The target is HigB, a toxin protein from Actinomycetes. Its binding site centers on a strand that includes a leucine and a glutamate side by side, with an acidic loop and helix nearby. The binder is a nanobody, numbered here sequentially along its chain. Every structure and binding effect below is inferred by computation, not observed.

Target sequence: MQIEYGDEDLRRLAEDRDITSLRWERAVIAAYRKKLQIVDGAMDMRDLRAMRSVGLERIDTGSAENCYSIRLNEGYRLAFALRLEDADLVVVVLELVDVSVKGGVR

Starting nanobody: QVQLQESGGGLVQPGGSLRLSCAASGFTFSLYSMRWYRQAPGEEREFVAFIGAIGGNTNYADSVKGRFTISRDNGKNTLYLQMNSLKPEDTAVYFCVAPGSPSGGSWGQGTQVTVSS

The two are predicted to dock like this:
């Protein structure tokens, strides 16, 4: 699937393997890059849904967008929107969501 | 095409509160992270607060932590900044910013906040 970004830091991290960020630990960044490779190689959402380790979930964002999340690690999920653009499925990367128990950084 | 319109600024006493709003149009608001910046006269623009596209993450400048709260309503295409315990140092023009490349995002016109007795 094609990948677009709603966040410049997430775009930069995806496009340059040498870039780091203080917003997330290295392990989270590595998991994000790895899961993006899986999303990039998937033909459609059916491929992602078949991968139980991905932990695909639909999320309600209060908007009309079709939003989902997938597991990065124990503490983070990758949130994205799915759109159709000229018959192509496009994943728009939205956010890395901290889902750890209270006491996670906010 | 992108339009950002801030409102809710004004004159307030120290210790007071204001709520800023930013109405967004011309793009799909719910797909983008958003920021508030501020600029005092003769100073550079300063980061204030960040919120992720779905509101799962927020981040604040140290100078406003615990006093300011960023939020968004994706159903109304609106970004908010609740400012409590205002200080004279918070006096500035406040801008909402959508992400963009390369030199920064689309910026609103700004709303003036003045904290003075």
């Amino acid at each position: 699937m094609q990948i677009e970004y709603g966040d410049e830091d997430l775009r930069r991290l995806a496009e340059d393997r040498d870039i780091t960020s203080l917003r997330w630990e290295r392990a989270v960044i590595a998991a994000y890059r790895k899961k993006l490779q899986i999303v990039d190689g998937a033909m459609d959402m059916r491929d992602l849904r078949a991968m139980r380790s991905v932990g695909l979930e639909r999320i309600d964002t209060g908007s009309a967008e079709n939003c989902y999340s997938i597991r990065l690690n124990e503490g983070y999920r990758l949130a994205f929107a799915l759109r159709l653009e000229d018959a192509d499925l496009v994943v728009v990367v939205l956010e890395l969501v901290d889902v750890s128990v209270k006491g996670g950084v906010r | 095409q992108v339009q950002l319109q801030e409102s809710g600024g004004g004159l307030v006493q120290p210790g007071g509160s204001l709520r800023l709003s930013c109405a967004a149009s011309g793009f799909t608001f719910s797909l983008y992270s958003m920021r508030w910046y501020r600029q005092a006269p003769g100073e550079e623009r300063e980061f204030v607060a960040f919120i992720g596209a779905i509101g799962g993450n927020t981040n604040y400048a140290d100078s406003v932590k615990g006093r300011f709260t960023i939020s968004r309503d994706n159903g109304k295409n609106t970004l908010y900044l609740q400012m409590n315990s205002l200080k004279p140092e918070d006096t500035a023009v406040y801008f909402c910013v959508a992400p963009g490349s390369p030199s920064g995002g689309s910026w609103g016109q700004g709303t003036q906040v003045t904290v003075s007795s």

At the outset, the binder's CDR2 (A53 through N57) makes backbone hydrogen bonds to target E95, while CDR1 lies against target G6 and the region around L94. Each candidate is made from the incumbent, the best design so far, and compared with it. All swaps are in the binder.

What does A53Y do to binding? Prediction: it weakens binding greatly. The alanine rests against target L94 and hydrogen-bonds through its backbone to E95. With tyrosine, no reliable binding arrangement emerges, perhaps because the ring needs more room than there is.

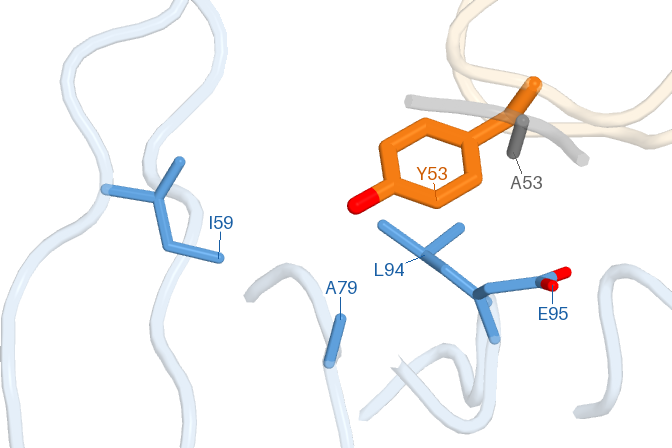
A53Y near target L94 and E95, with the old side chain gray, the new one orange and target residues blue. In every panel, a dashed line is a polar contact in that particular model; only those that persist from model to model count as bonds in the text.

Does A53R hurt or help? Prediction: it hurts badly. The alanine's contacts again give way to an uncertain placement. Arginine might seem a natural partner for target E95, but a long, charged side chain probably fits poorly beside the hydrophobic L94.

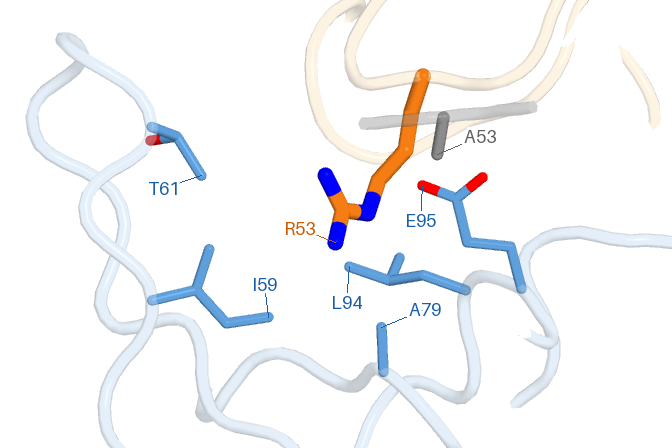
A53R near target T61, L94 and E95.

Claim: the A53P candidate and the incumbent bind about equally. True or false? Prediction: true. Proline gives up the backbone hydrogen bond but touches both target L94 and E95, while binder N57 loses some contact with E95. Compactness seems to be what position 53 requires, and alanine stays.

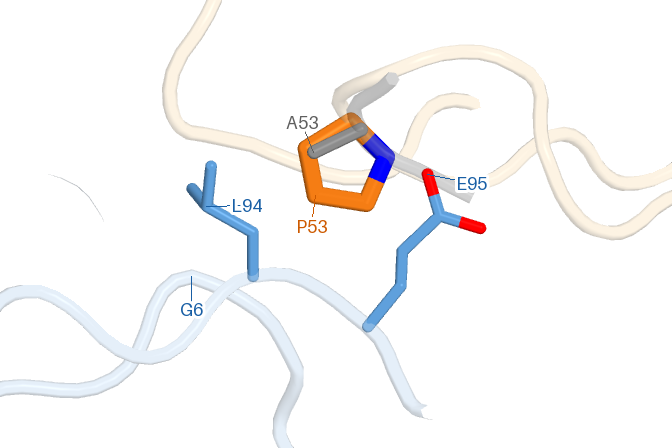
A53P near target G6, L94 and E95.

Would N57Y compromise the binder's hold? Prediction: unlikely; the hold stays about the same. Tyrosine keeps the backbone bond to target E95 but drops asparagine's other hydrogen bonds, to E95 and the L96 backbone. New contact with target R23 may compensate. The swap is not kept.

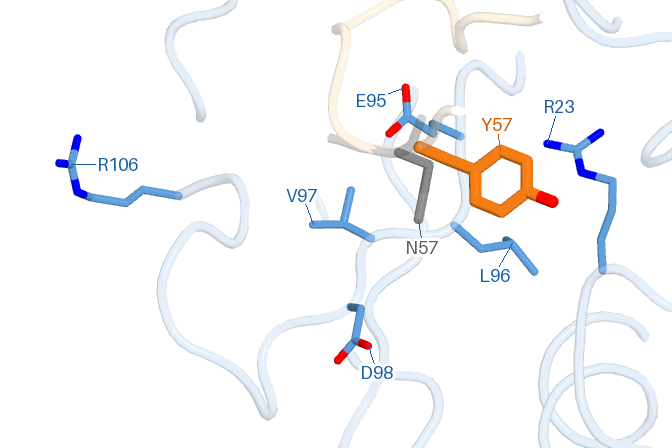
N57Y near target R23, E95 and L96.

Is it correct that S33A+G56L outperforms the incumbent? Prediction: correct, it binds better. A33 preserves serine's backbone pairing with target G6 and adds contact with D7. L56 keeps glycine's backbone bond to target E95 and reaches V97, although binder N57 again loses some contact with E95. Covering more surface with nonpolar groups plausibly helps, but neither swap can take the credit alone. Both are carried forward.

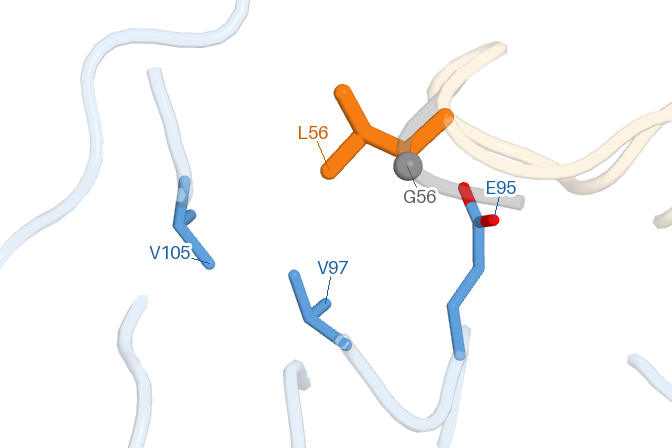
G56L near target E95, V97 and V105.

What happens to binding with Y32F+P102K? Prediction: nothing notable. Phenylalanine lies against target G6 as tyrosine does, suggesting that the hydroxyl is dispensable. In CDR3, lysine loses proline's contact with target R11 and finds no lasting partner. The incumbent stands.

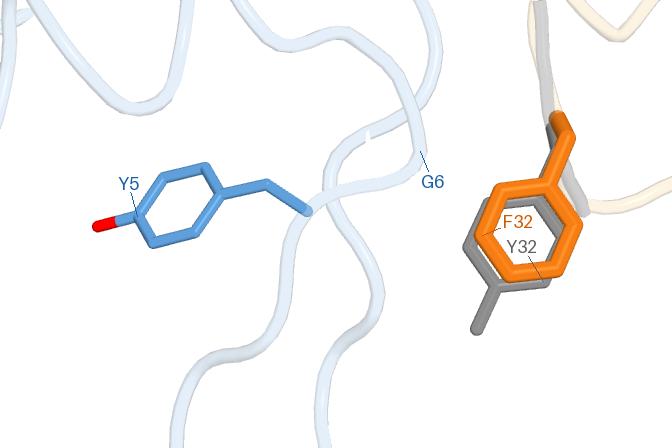
Y32F beside target Y5 and G6.

Is L31W a help or a hindrance? Prediction: a large hindrance to binding. Leucine sits among target E65, R83, V92 and L94; tryptophan keeps the last three and trades E65 for A81. In the binder's CDR2, L56 loses its backbone bond to target E95 while A53 gains one. The bigger ring may shift how the nanobody sits, though these contacts hardly explain so large a drop.

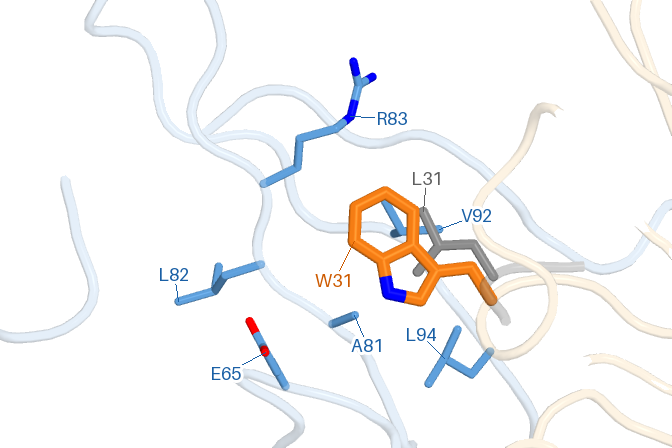
L31W among target E65, A81, R83, V92 and L94.

True or false: I54F+N57Q binds about as well as the incumbent? Prediction: false; it binds far worse. In the incumbent, I54 touches target T61 and E95, and N57 hydrogen-bonds to E95 and L96. The candidate has no dependable docked position. Both side chains grow and could crowd the strand, but their effects cannot be separated.

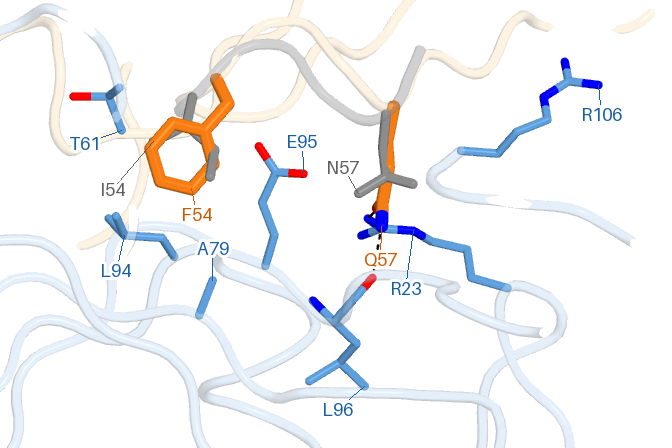
I54F+N57Q near target T61, L94, E95 and L96.

Is I54L likely to loosen the binder's grip? Prediction: no, the grip tightens. Leucine retains the contact with target T61 and the backbone bond to E95, but leans on L94 where isoleucine leans on E95. Binder L56 also gains contact with E95. Moving the branch one carbon outward seems to bring nonpolar surfaces together better. This candidate becomes the incumbent.

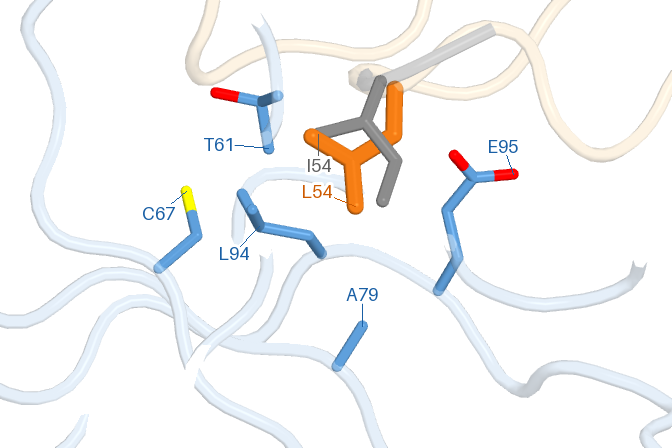
I54L near target T61, L94 and E95.

Can we say that L31K beats the incumbent? Prediction: no, it binds far worse. Leucine's contacts are replaced by no trustworthy arrangement at all. Target E65 offers an opposite charge, but lysine would also have to lie near the positive R83 and the hydrophobic V92 and L94, which is probably costly.

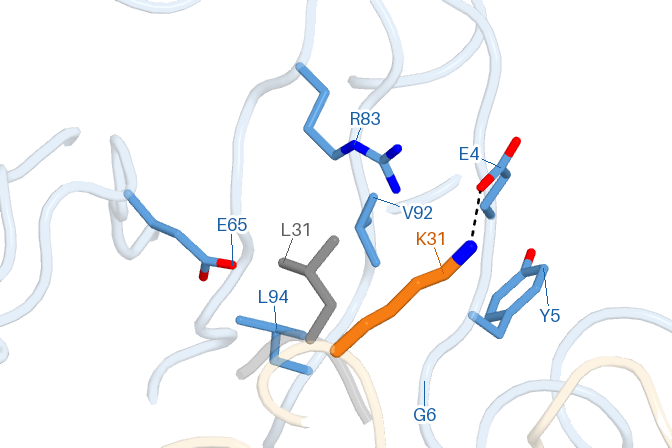
L31K near target E65, R83, V92 and L94.

How does L31P+N57S affect binding? Prediction: it weakens binding sharply. Proline only grazes target G6, V92 and L94, giving up leucine's close fit. Serine keeps the hydrogen bonds to target E95 but loses the one to L96. Gains elsewhere, including a salt bridge from binder R35 to target D9, do not make up the difference. Position 31 is the likelier culprit given its history, but the pair cannot prove it.

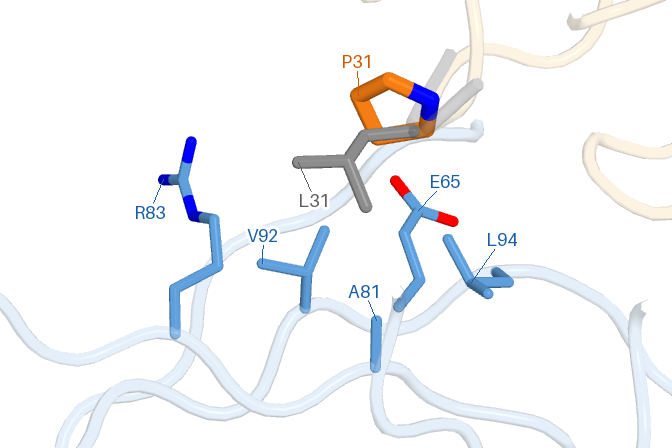
L31P near target R83, V92 and L94.

Does L54I+L56G help or hurt the hold on the target? Prediction: it hurts greatly. Both positions revert to their starting residues, so position 54 exchanges target L94 for E95, and position 56 loses its side-chain contacts with E95 and V97. Their backbone bonds survive, and binder A53 adds another. The two leucines together therefore appear to supply something those bonds cannot, and both stay.

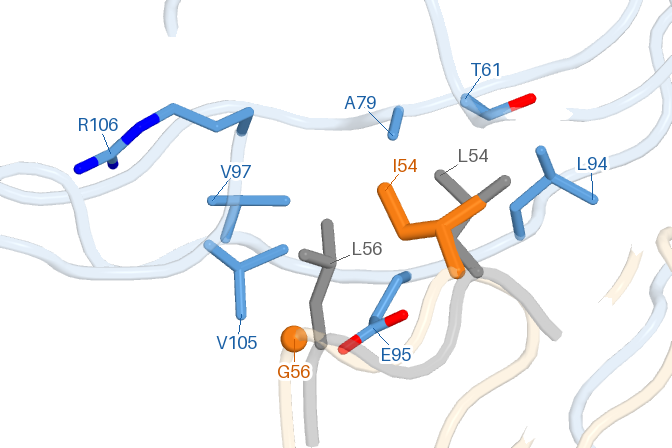
L54I+L56G near target L94, E95 and V97.

Claim: P99D leaves binding about where it is. True or false? Prediction: false; the candidate binds better. This CDR3 proline has no stable target contact, whereas aspartate touches target E8 and hydrogen-bonds to its backbone. Binder R35 also gains a salt bridge with target D9. Aspartate does sit near the like charge of target D7, but carboxylates suit the exposed backbone NH groups at the start of a helix, which may outweigh the repulsion. The swap joins the incumbent.

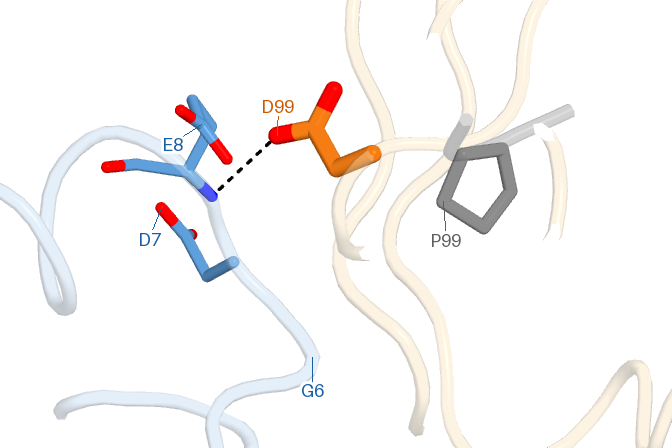
P99D near target G6, D7 and E8.

Would G55F put the binder's hold at risk? Prediction: yes, it weakens the hold greatly. Phenylalanine keeps glycine's backbone bond to target E95 and reaches V97, G103 and V105, while binder Y32 and S101 find new partners. However, binder F50 leaves target R23, binder A53 leaves target L94, and binder L56 loses its backbone bond to target E95. Accommodating the ring probably distorts CDR2, so new contacts come at the expense of established ones.

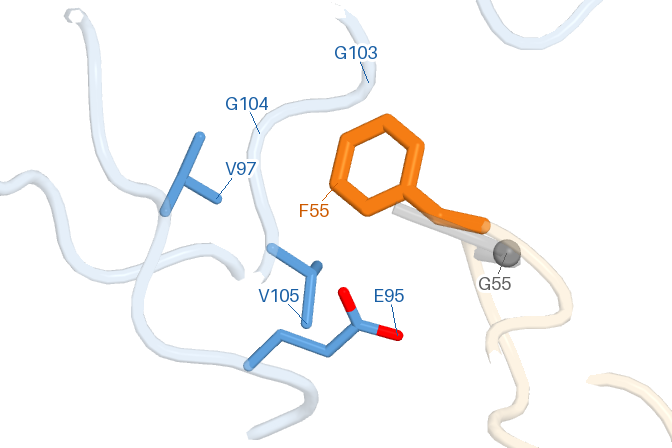
G55F near target E95, V97, G103 and V105.

Is it fair to say that N57T+S103P outperforms the incumbent? Prediction: no, binding is on par. Threonine maintains the hydrogen bonds to target E95 and drops the one to L96, which, as with tyrosine, appears expendable. Neither serine nor proline at binder position 103 engages the target consistently. The incumbent is unchanged.

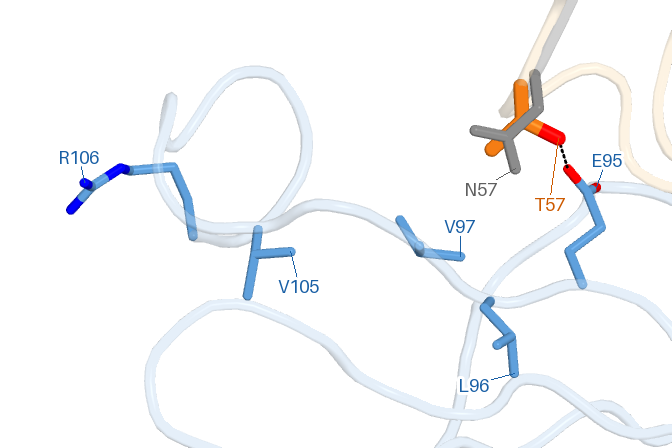
N57T near target E95, L96 and V97.

What does L31V+A33H do to binding? Prediction: it weakens binding severely. In the incumbent, L31 meets target E65, R83 and L94, and A33 lies close against G6 and D7. The candidate cannot be placed with any certainty. Valine may be too short, histidine too bulky, or both.

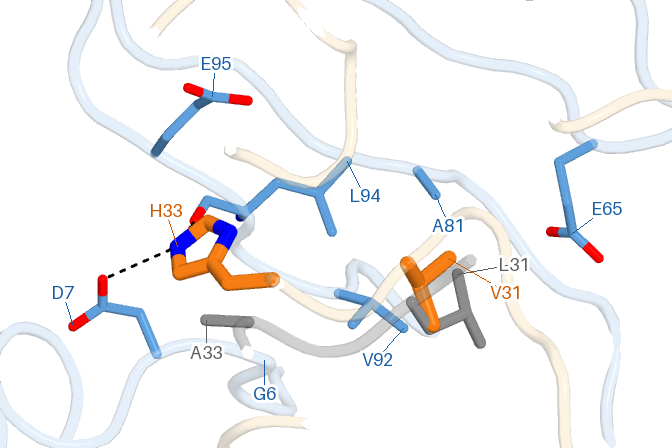
L31V+A33H near target G6, D7, V92 and L94.

Does G100A+P102K hurt or help? Prediction: neither; binding holds steady. Glycine brushes target Y5 and E8, and alanine brushes only E8. Position 102 now has no persistent target contact as either proline or lysine. These CDR3 positions seem peripheral, and neither swap is kept.

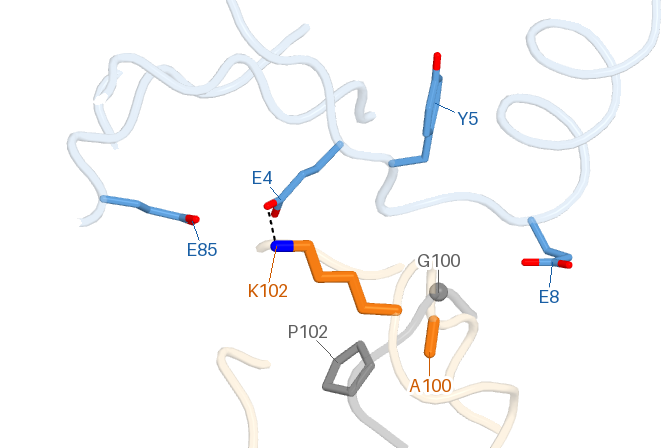
G100A+P102K with target Y5 and E8.

The best design overall carries S33A+I54L+G56L+P99D. It is predicted to bind far better than the starting nanobody, with a confidently modelled interface.

Final nanobody: QVQLQESGGGLVQPGGSLRLSCAASGFTFSLYAMRWYRQAPGEEREFVAFIGALGLNTNYADSVKGRFTISRDNGKNTLYLQMNSLKPEDTAVYFCVADGSPSGGSWGQGTQVTVSS

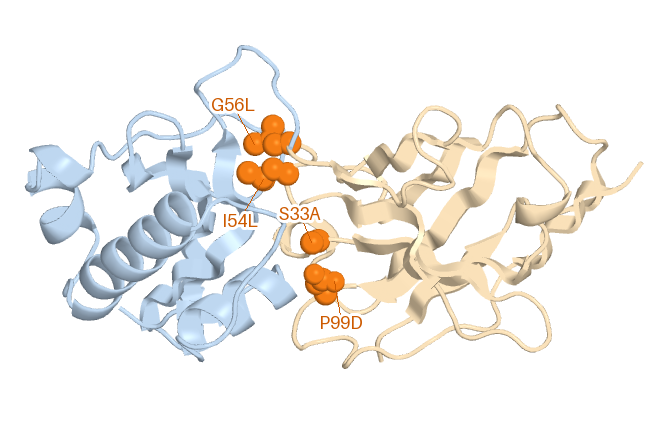
The whole final complex, with the target pale blue, the binder pale orange and the side chains that differ from the start as orange spheres.

What, then, does this target want from a binder? The predictions favor a CDR2 whose residues 54 through 57 hydrogen-bond through their backbone to target E95. They favor a compact side chain at 53, glycine at 55, and leucines at 54 and 56 to cover target L94 and V97. Position 57 is more forgiving, accepting asparagine, tyrosine or, in a paired swap, threonine.

In CDR1, the predictions favor leucine at 31, since every candidate replacing it fares far worse, along with an aromatic ring at 32 and a small residue at 33 beside target G6. At the acidic helix, they favor binder D99 against the backbone of target E8, accompanied by a salt bridge from binder R35 to target D9. The swaps tried at binder positions 100, 102 and 103 appear to matter little.

What they disfavor is bulk at 31, 53 or 55, a positive charge at 31 or 53, and gaining contacts at the edge of the site by disturbing the fit around target L94 and E95.